# Shaping a nanobody against a Labedella protein

A loop tyrosine stands out at one edge of this binding site, which also includes leucine-rich patches and several helical arginines. The target is an endonuclease/exonuclease/phosphatase domain-containing protein from Labedella, possibly just one domain of it. Nothing here is measured in a lab: every structure and outcome is computed.

Target: MRILSYNLWHHRAASELRGLAELHDADVVCVQEAHADDLPRRLGDFELAATTSTGLLGLGVYVRPDRFAVTFHRAFRLKPGLHDLFLLRDTERLLAVRLVDRRTGERATVASFHAAPLTATNVLRRHQISAAHMLLAEVADGDPVVMIGDFNYPLFRSRLERVAALDGFSVTFSDEPTYRHTASLATHFDFLTSRGMRIDAVRTLPAGASDHRPILLDAAMASVVAEDADRRVRTV

Starting nanobody: QVQLVESGGGLVQVGGSLRLSCVVSGSIEDILLIGWYRQAPGKRREMVADILIFGKTEYAGSVKGRFTISRDNAKKTSYLQMNNVKPEDTGVYYCRLPSDYEYWGQGTQVTVSS

Modelled complex:
Amino acid sequence: MRILSYNLWHHRAASELRGLAELHDADVVCVQEAHADDLPRRLGDFELAATTSTGLLGLGVYVRPDRFAVTFHRAFRLKPGLHDLFLLRDTERLLAVRLVDRRTGERATVASFHAAPLTATNVLRRHQISAAHMLLAEVADGDPVVMIGDFNYPLFRSRLERVAALDGFSVTFSDEPTYRHTASLATHFDFLTSRGMRIDAVRTLPAGASDHRPILLDAAMASVVAEDADRRVRTV
Amino acid sequence: QVQLVESGGGLVQVGGSLRLSCVVSGSIEDILLIGWYRQAPGKRREMVADILIFGKTEYAGSVKGRFTISRDNAKKTSYLQMNNVKPEDTGVYYCRLPSDYEYWGQGTQVTVSS
């Protein structure tokens, strides 16, 4: 399964989605900072499986309908930051979609995620991420899970990795920084957490119109512990 | 330990100007965002302005065009230039640093008099 994730920077990069998805043979496209009402229902061979409520900070998930059946989708609100409370904003930050491969029957839950911005603390973002993991564990019901998007977590990554591990999730960063600014602060804002899924590669793609770079995930839908087939006796 | 110290508050006449400073000290390597908040008597604390490490700014509507936030990254300092002050600008001004944890200064009083 190949997943493209892209923070569109207030929808500015939305026109790039089809080209990126086709060029890189994506199966699923996750977006953040979309204008939810302006997301097209079709994107080439993709269909919009789910989106959040109307607003400027919308999430979206596109899937190939001939490959995947969508059996569930739901948007979730997470604990607001101080700045959100002053602005009276109540933002859906997690959009979960459950998929079944029509040919293999393999199941996976994929989520587009957008954590609180830098006006919030990492303590709040860790709380949001852990709450998202608990919600996704329930939605997935034992199936493989990936949460991908803009975590807004450029520093103190070891603390995030510890919290994710306690949630039963692994954190995986792409090969290059995803948010471009001065050379002194180029870092990862966009990455993923996962459970029950083998992560084969995470690549940062070239910059487009967004202040974020797209990332591309190559994943297997199930973790496999290979057992040696030549082991003939386990008891004697 | 991280400390934020505001300075530059005081009495200012309506239409006048005042410059506030916030110095961040202690063991913090990167200051990604510094914000200014204020609290008038009997009111809730409100956002005034913030500035990111790379210079992007945001202002409350009530101060836009009158106040300017800036930062000196080498000195770990933020400045709030308050111009054309109004009576409603009276309050305690706080520096805020949302890092891994939440840090606030102790505040500096600004009083606008006629």

Numbering runs sequentially along each chain, without an antibody scheme. Replaced residues belong to the binder, and the residues they touch belong to the target. Each round modifies the current lead, initially the starting nanobody, and is compared with it.

## Round 1

L33 in CDR1 rests on L118 and T119, and F54 in CDR2 on Y179 and H181. D100 in CDR3 forms salt bridges with R126 and R159. With L33P, F54I and D100N, is binding tighter, looser or the same?

Prediction: Much looser. No reliable binding pose emerges. Neutralizing D100 plausibly costs its salt bridges, but any of the three could be responsible.

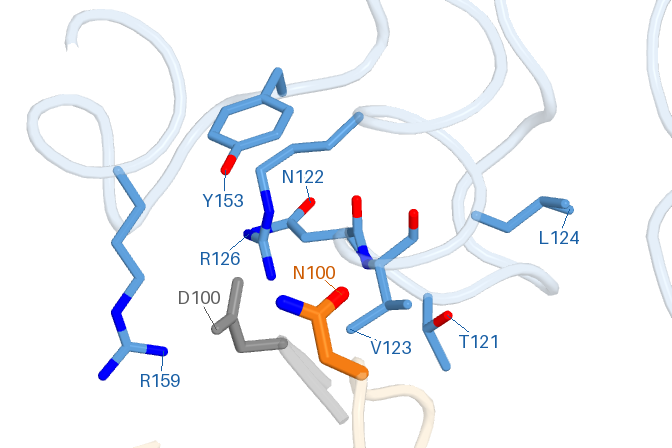
D100N overlaid on the earlier pose near N122, R126 and R159, with the old side chain gray, the new one orange and target residues blue. Only one of the repeated predictions is pictured each time, with dashes for its possible hydrogen bonds; the discussion ignores those that don't recur across predictions.

## Round 2

F54 contacts Y179 and H181, while E58 in CDR2 grazes H83. In CDR3, S99 hydrogen-bonds to N122 backbone to backbone, and Y101 leans on V123. Would you expect F54L, E58N, S99D and Y101G to help engagement?

Prediction: No, they should greatly hinder it. The nanobody finds no convincing position. Removing two aromatic rings may strip away too much contact surface.

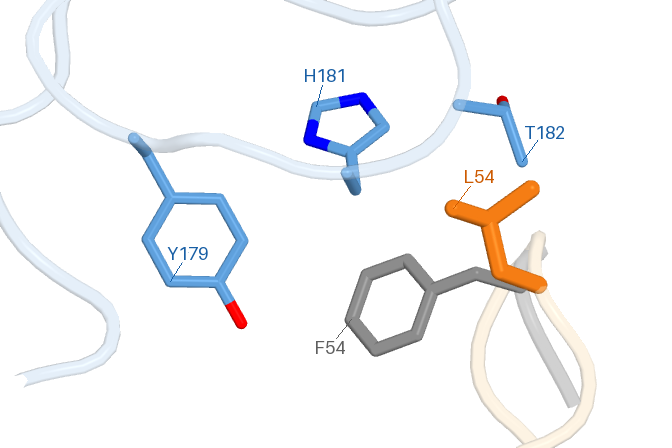
F54L overlaid on the earlier pose near Y179, H181 and T182.

## Round 3

Y101 lies against V123. Does Y101I alone compromise recognition?

Prediction: Yes, recognition is compromised. I101 only brushes T121 and V123. Binder E29 picks up F156, but D100 loses a hydrogen bond to N122 and binder W104 leaves L82. The shorter side chain probably supports CDR3 less well in this setting.

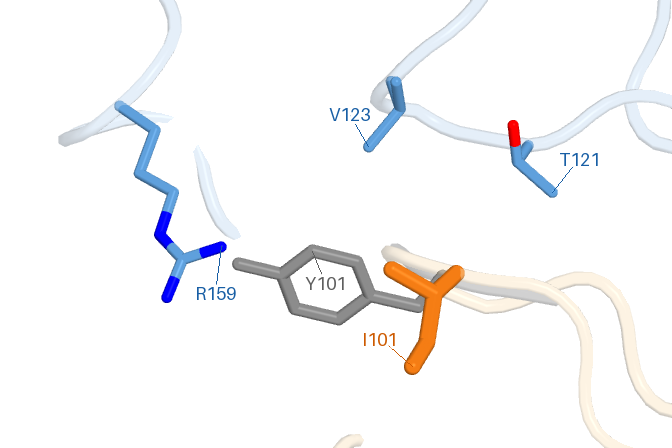
Y101I near T121, V123 and R159.

## Round 4

D30 in CDR1 touches L155, and D50 in CDR2 skims H83 and T119. R96 in CDR3 hydrogen-bonds to the T119 backbone, and D100 pairs with R126 and R159. If we make D30G, D50E, R96N and D100E, do we lose affinity?

Prediction: Yes, affinity falls sharply. The modelled complex is unreliable. D100E preserves its charge, whereas R96N loses both charge and reach, making it one possible culprit.

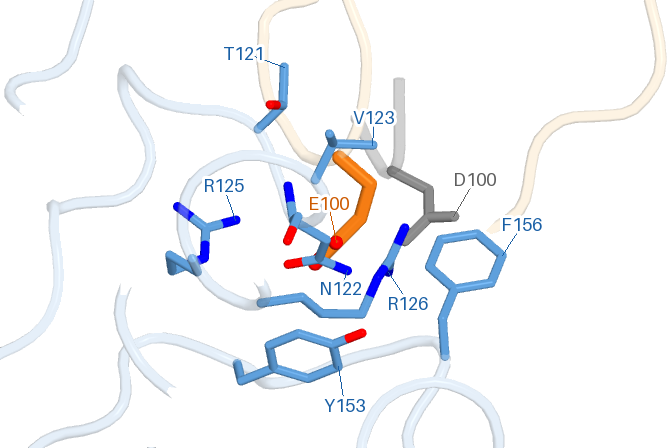
D100E overlaid on the earlier pose near N122, V123 and R126.

## Round 5

D30 meets L155, L52 in CDR2 meets L118, E58 lightly touches H83, and Y101 rests on V123. Are D30F, L52M, E58N and Y101D likely to make the binder stickier?

Prediction: No, likely far less sticky. No dependable pose is found. A charge beside nonpolar V123 may be costly, though it is not tested separately.

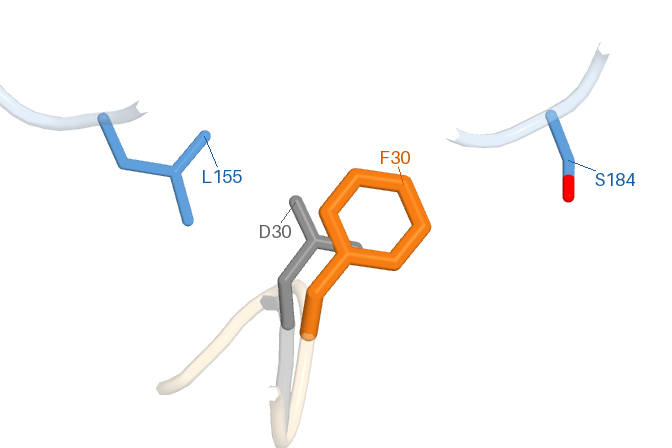
D30F overlaid on the earlier pose near L155 and S184.

## Round 6

R96 donates a hydrogen bond to the T119 backbone. What is your verdict on R96I: tighter, looser or the same?

Prediction: Much looser. This single replacement leaves no trustworthy pose. An isoleucine side chain cannot donate that bond, suggesting that arginine's long, polar reach anchors the nanobody.

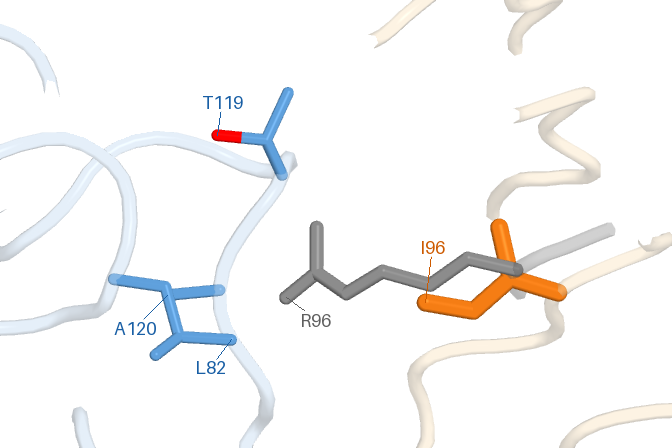
R96I near L82, T119 and A120.

## Round 7

L33 contacts L118 and T119, while K56 in CDR2 has no consistent partner. D100 pairs with R126 and R159, and Y101 touches V123. Would you expect L33F, K56E, D100E and Y101I to help engagement?

Prediction: Yes, they should help, and all four enter the current lead. F33 keeps both neighbors, E100 retains both salt bridges, and E56 adds one with R180. I101 makes only glancing contact. Binder P98 gains A120 and T121, while D30 and W104 lose contacts.

The added charge pair and larger ring may contribute, but neither is isolated. Y101I is unfavorable alone, so its companions may compensate for it.

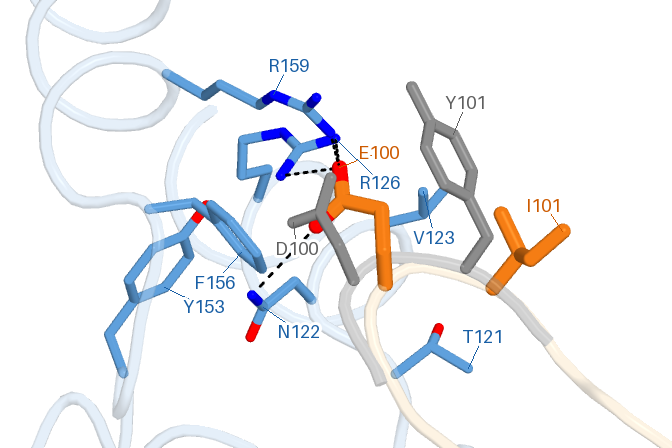
D100E and Y101I near N122, V123, R126 and R159.

## Round 8

D30 now lacks a steady partner, and F54 nestles among Y179, H181, T182 and L185. S99 bonds to the N122 backbone, and E102 in CDR3 touches L82 and T121. Do D30E, F54Y, S99I and E102T compromise recognition?

Prediction: Yes, severely. The variant has no credible placement. An extra hydroxyl at 54 or branching at 99 could crowd the interface, but the cause is unresolved.

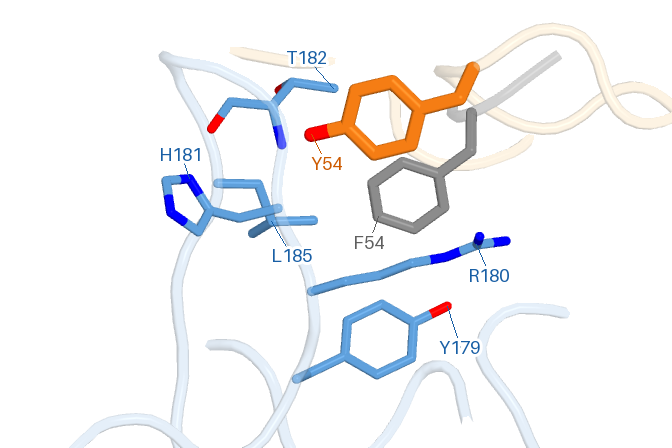
F54Y overlaid on the earlier pose near Y179, H181 and L185.

## Round 9

D50 grazes H83, I53 in CDR2 contacts L185, R96 bonds to the T119 backbone, and E102 meets L82 and T121. If we make D50Q, I53T, R96M and E102S, do we lose affinity?

Prediction: Yes, a great deal. No pose is dependable. Methionine is long but lacks arginine's hydrogen-bond donors, which fits round 6 without clearing the other replacements.

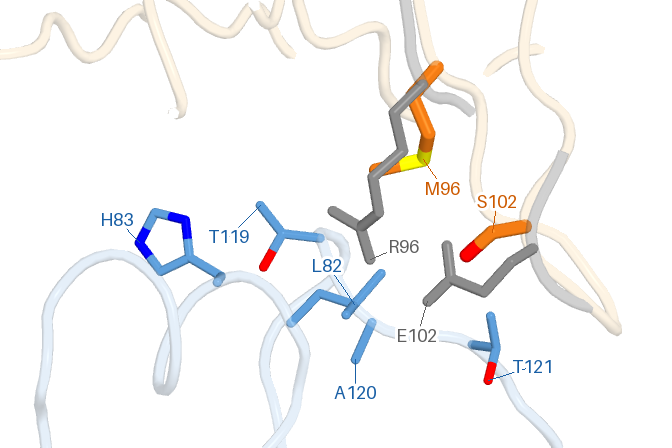
R96M and E102S near L82, T119 and T121.

## Round 10

D30 has no regular contact, F33 covers L118 and T119, and L52 also touches L118. Are D30W, F33E and L52Q likely to make the binder stickier?

Prediction: No, likely much less sticky. The docking becomes uncertain. Placing a charge against nonpolar L118 is a plausible, unproven cause.

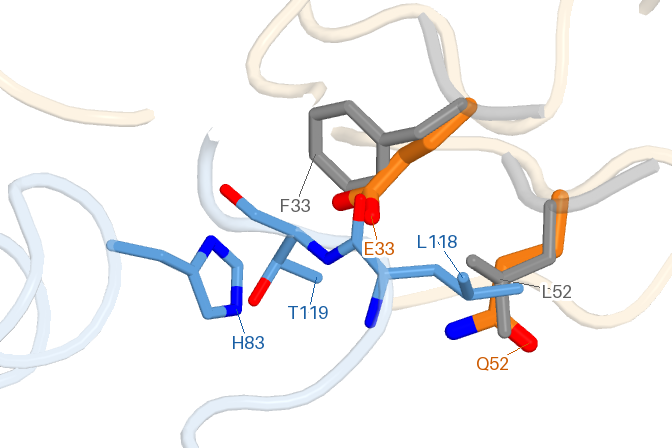
F33E and L52Q overlaid on the earlier pose near H83, L118 and T119.

## Round 11

F33 rests on L118 and T119, F54 sits by Y179 and H181, and R96 bonds to T119. Do F33M, F54M and R96S give tighter, looser or similar binding?

Prediction: Far looser. No convincing complex forms. Serine probably cannot reach as arginine does, and flexible methionines may substitute poorly for flat rings.

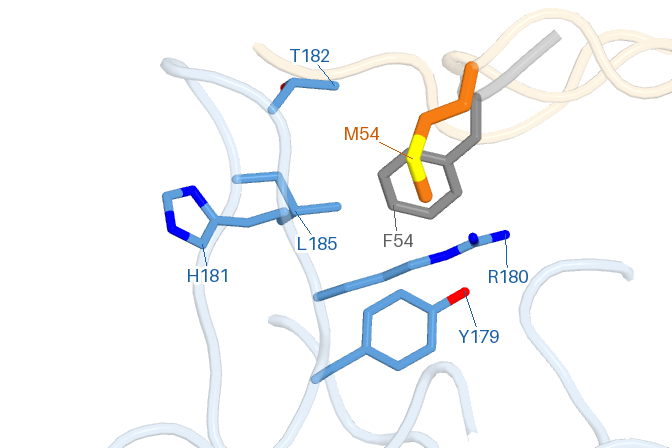
F54M overlaid on the earlier pose near Y179, H181 and L185.

## Round 12

L52 touches L118. E58 now hydrogen-bonds to H83 and forms a salt bridge with R89, while P98 in CDR3 lies along T119, A120 and T121. Would you expect L52T, E58N and P98V to help engagement?

Prediction: Yes, they should help, and all three join the current lead. T52 keeps L118, N58 has no steady contact, and V98 keeps only T121. Elsewhere, binder E29 pairs with R159 and framework Y37 gains L82 and a hydrogen bond to H83, while binder L32 leaves L118 and P154.

The replaced positions lose contacts overall, so they do not explain the gain. The nanobody may settle slightly differently.

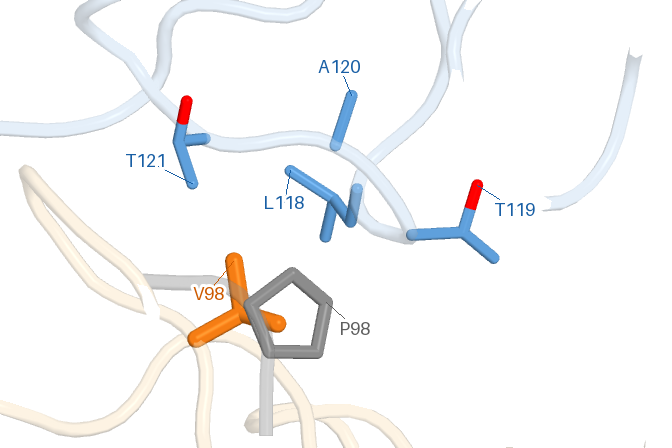
P98V near T119, A120 and T121.

## Round 13

E56 now packs against and hydrogen-bonds to Y179, close to the like-charged D211. Does E56K compromise recognition?

Prediction: Yes, recognition is badly compromised. No reliable pose remains, although lysine might seem a better neighbor for D211. Losing the Y179 bond or bringing positive charge near R180 may outweigh that attraction. The starting nanobody docks with K56, so the penalty probably depends on the other replacements.

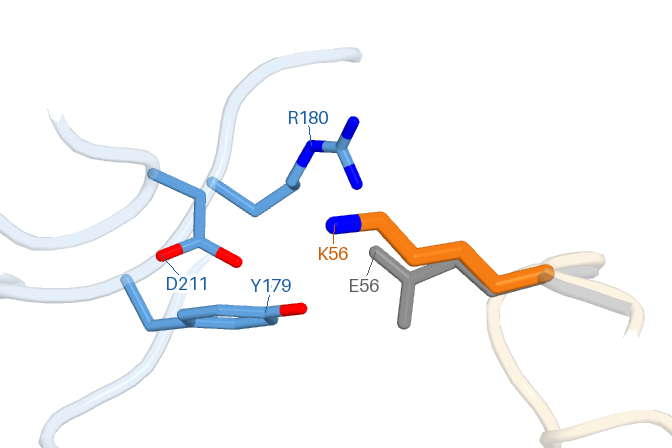
E56K overlaid on the earlier pose near Y179, R180 and D211.

## Round 14

V98 packs against T121. If we make V98T, do we lose affinity?

Prediction: No, we gain it, and T98 is kept. It hydrogen-bonds to the backbones of L118 and A120 and rests on A120 and T121, although framework M47 loses H83 and F86. Threonine resembles valine in shape, so its hydroxyl is the likely advantage.

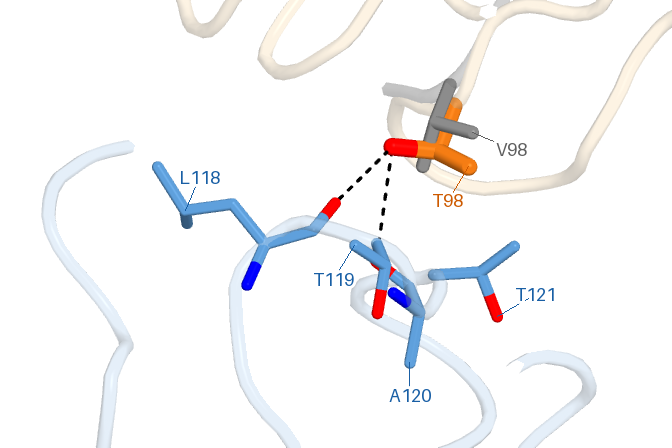
V98T near L118, A120 and T121.

## What this target wants

The round 14 design is the best overall, with a confidently modelled interface and a large predicted improvement over the start. It carries L33F, L52T, K56E, E58N, P98T, D100E and Y101I.

Final nanobody: QVQLVESGGGLVQVGGSLRLSCVVSGSIEDILFIGWYRQAPGKRREMVADITIFGETNYAGSVKGRFTISRDNAKKTSYLQMNNVKPEDTGVYYCRLTSEIEYWGQGTQVTVSS

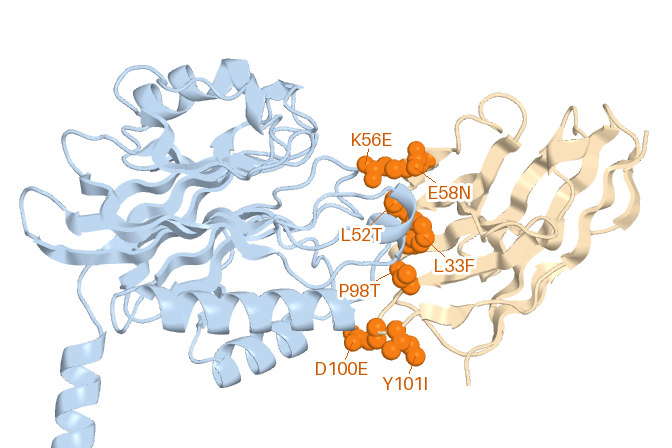
The final complex, with the target pale blue, the binder pale orange and side chains that differ from the start as orange spheres.

The predictions favor polar side chains that reach the target's backbone from L118 to A120: arginine at binder position 96 and threonine at 98. They also favor glutamate at 56, bonding to Y179 and H181. Single replacements support all three choices.

With less direct evidence, they favor an acid at 100 facing R126 and R159, a hydrophobic residue at 33 over L118, and phenylalanine at 54 among Y179, H181, L185 and F189. Every variant that replaces F54 fares poorly, though always with other replacements present. Backbone bonds from binder S99 and E100 to N122 and V123, and framework contacts with L82, H83 and F86, round out the interface.

The predictions argue against replacing R96, restoring lysine at 56 in the later design, or making Y101I alone in the starting nanobody.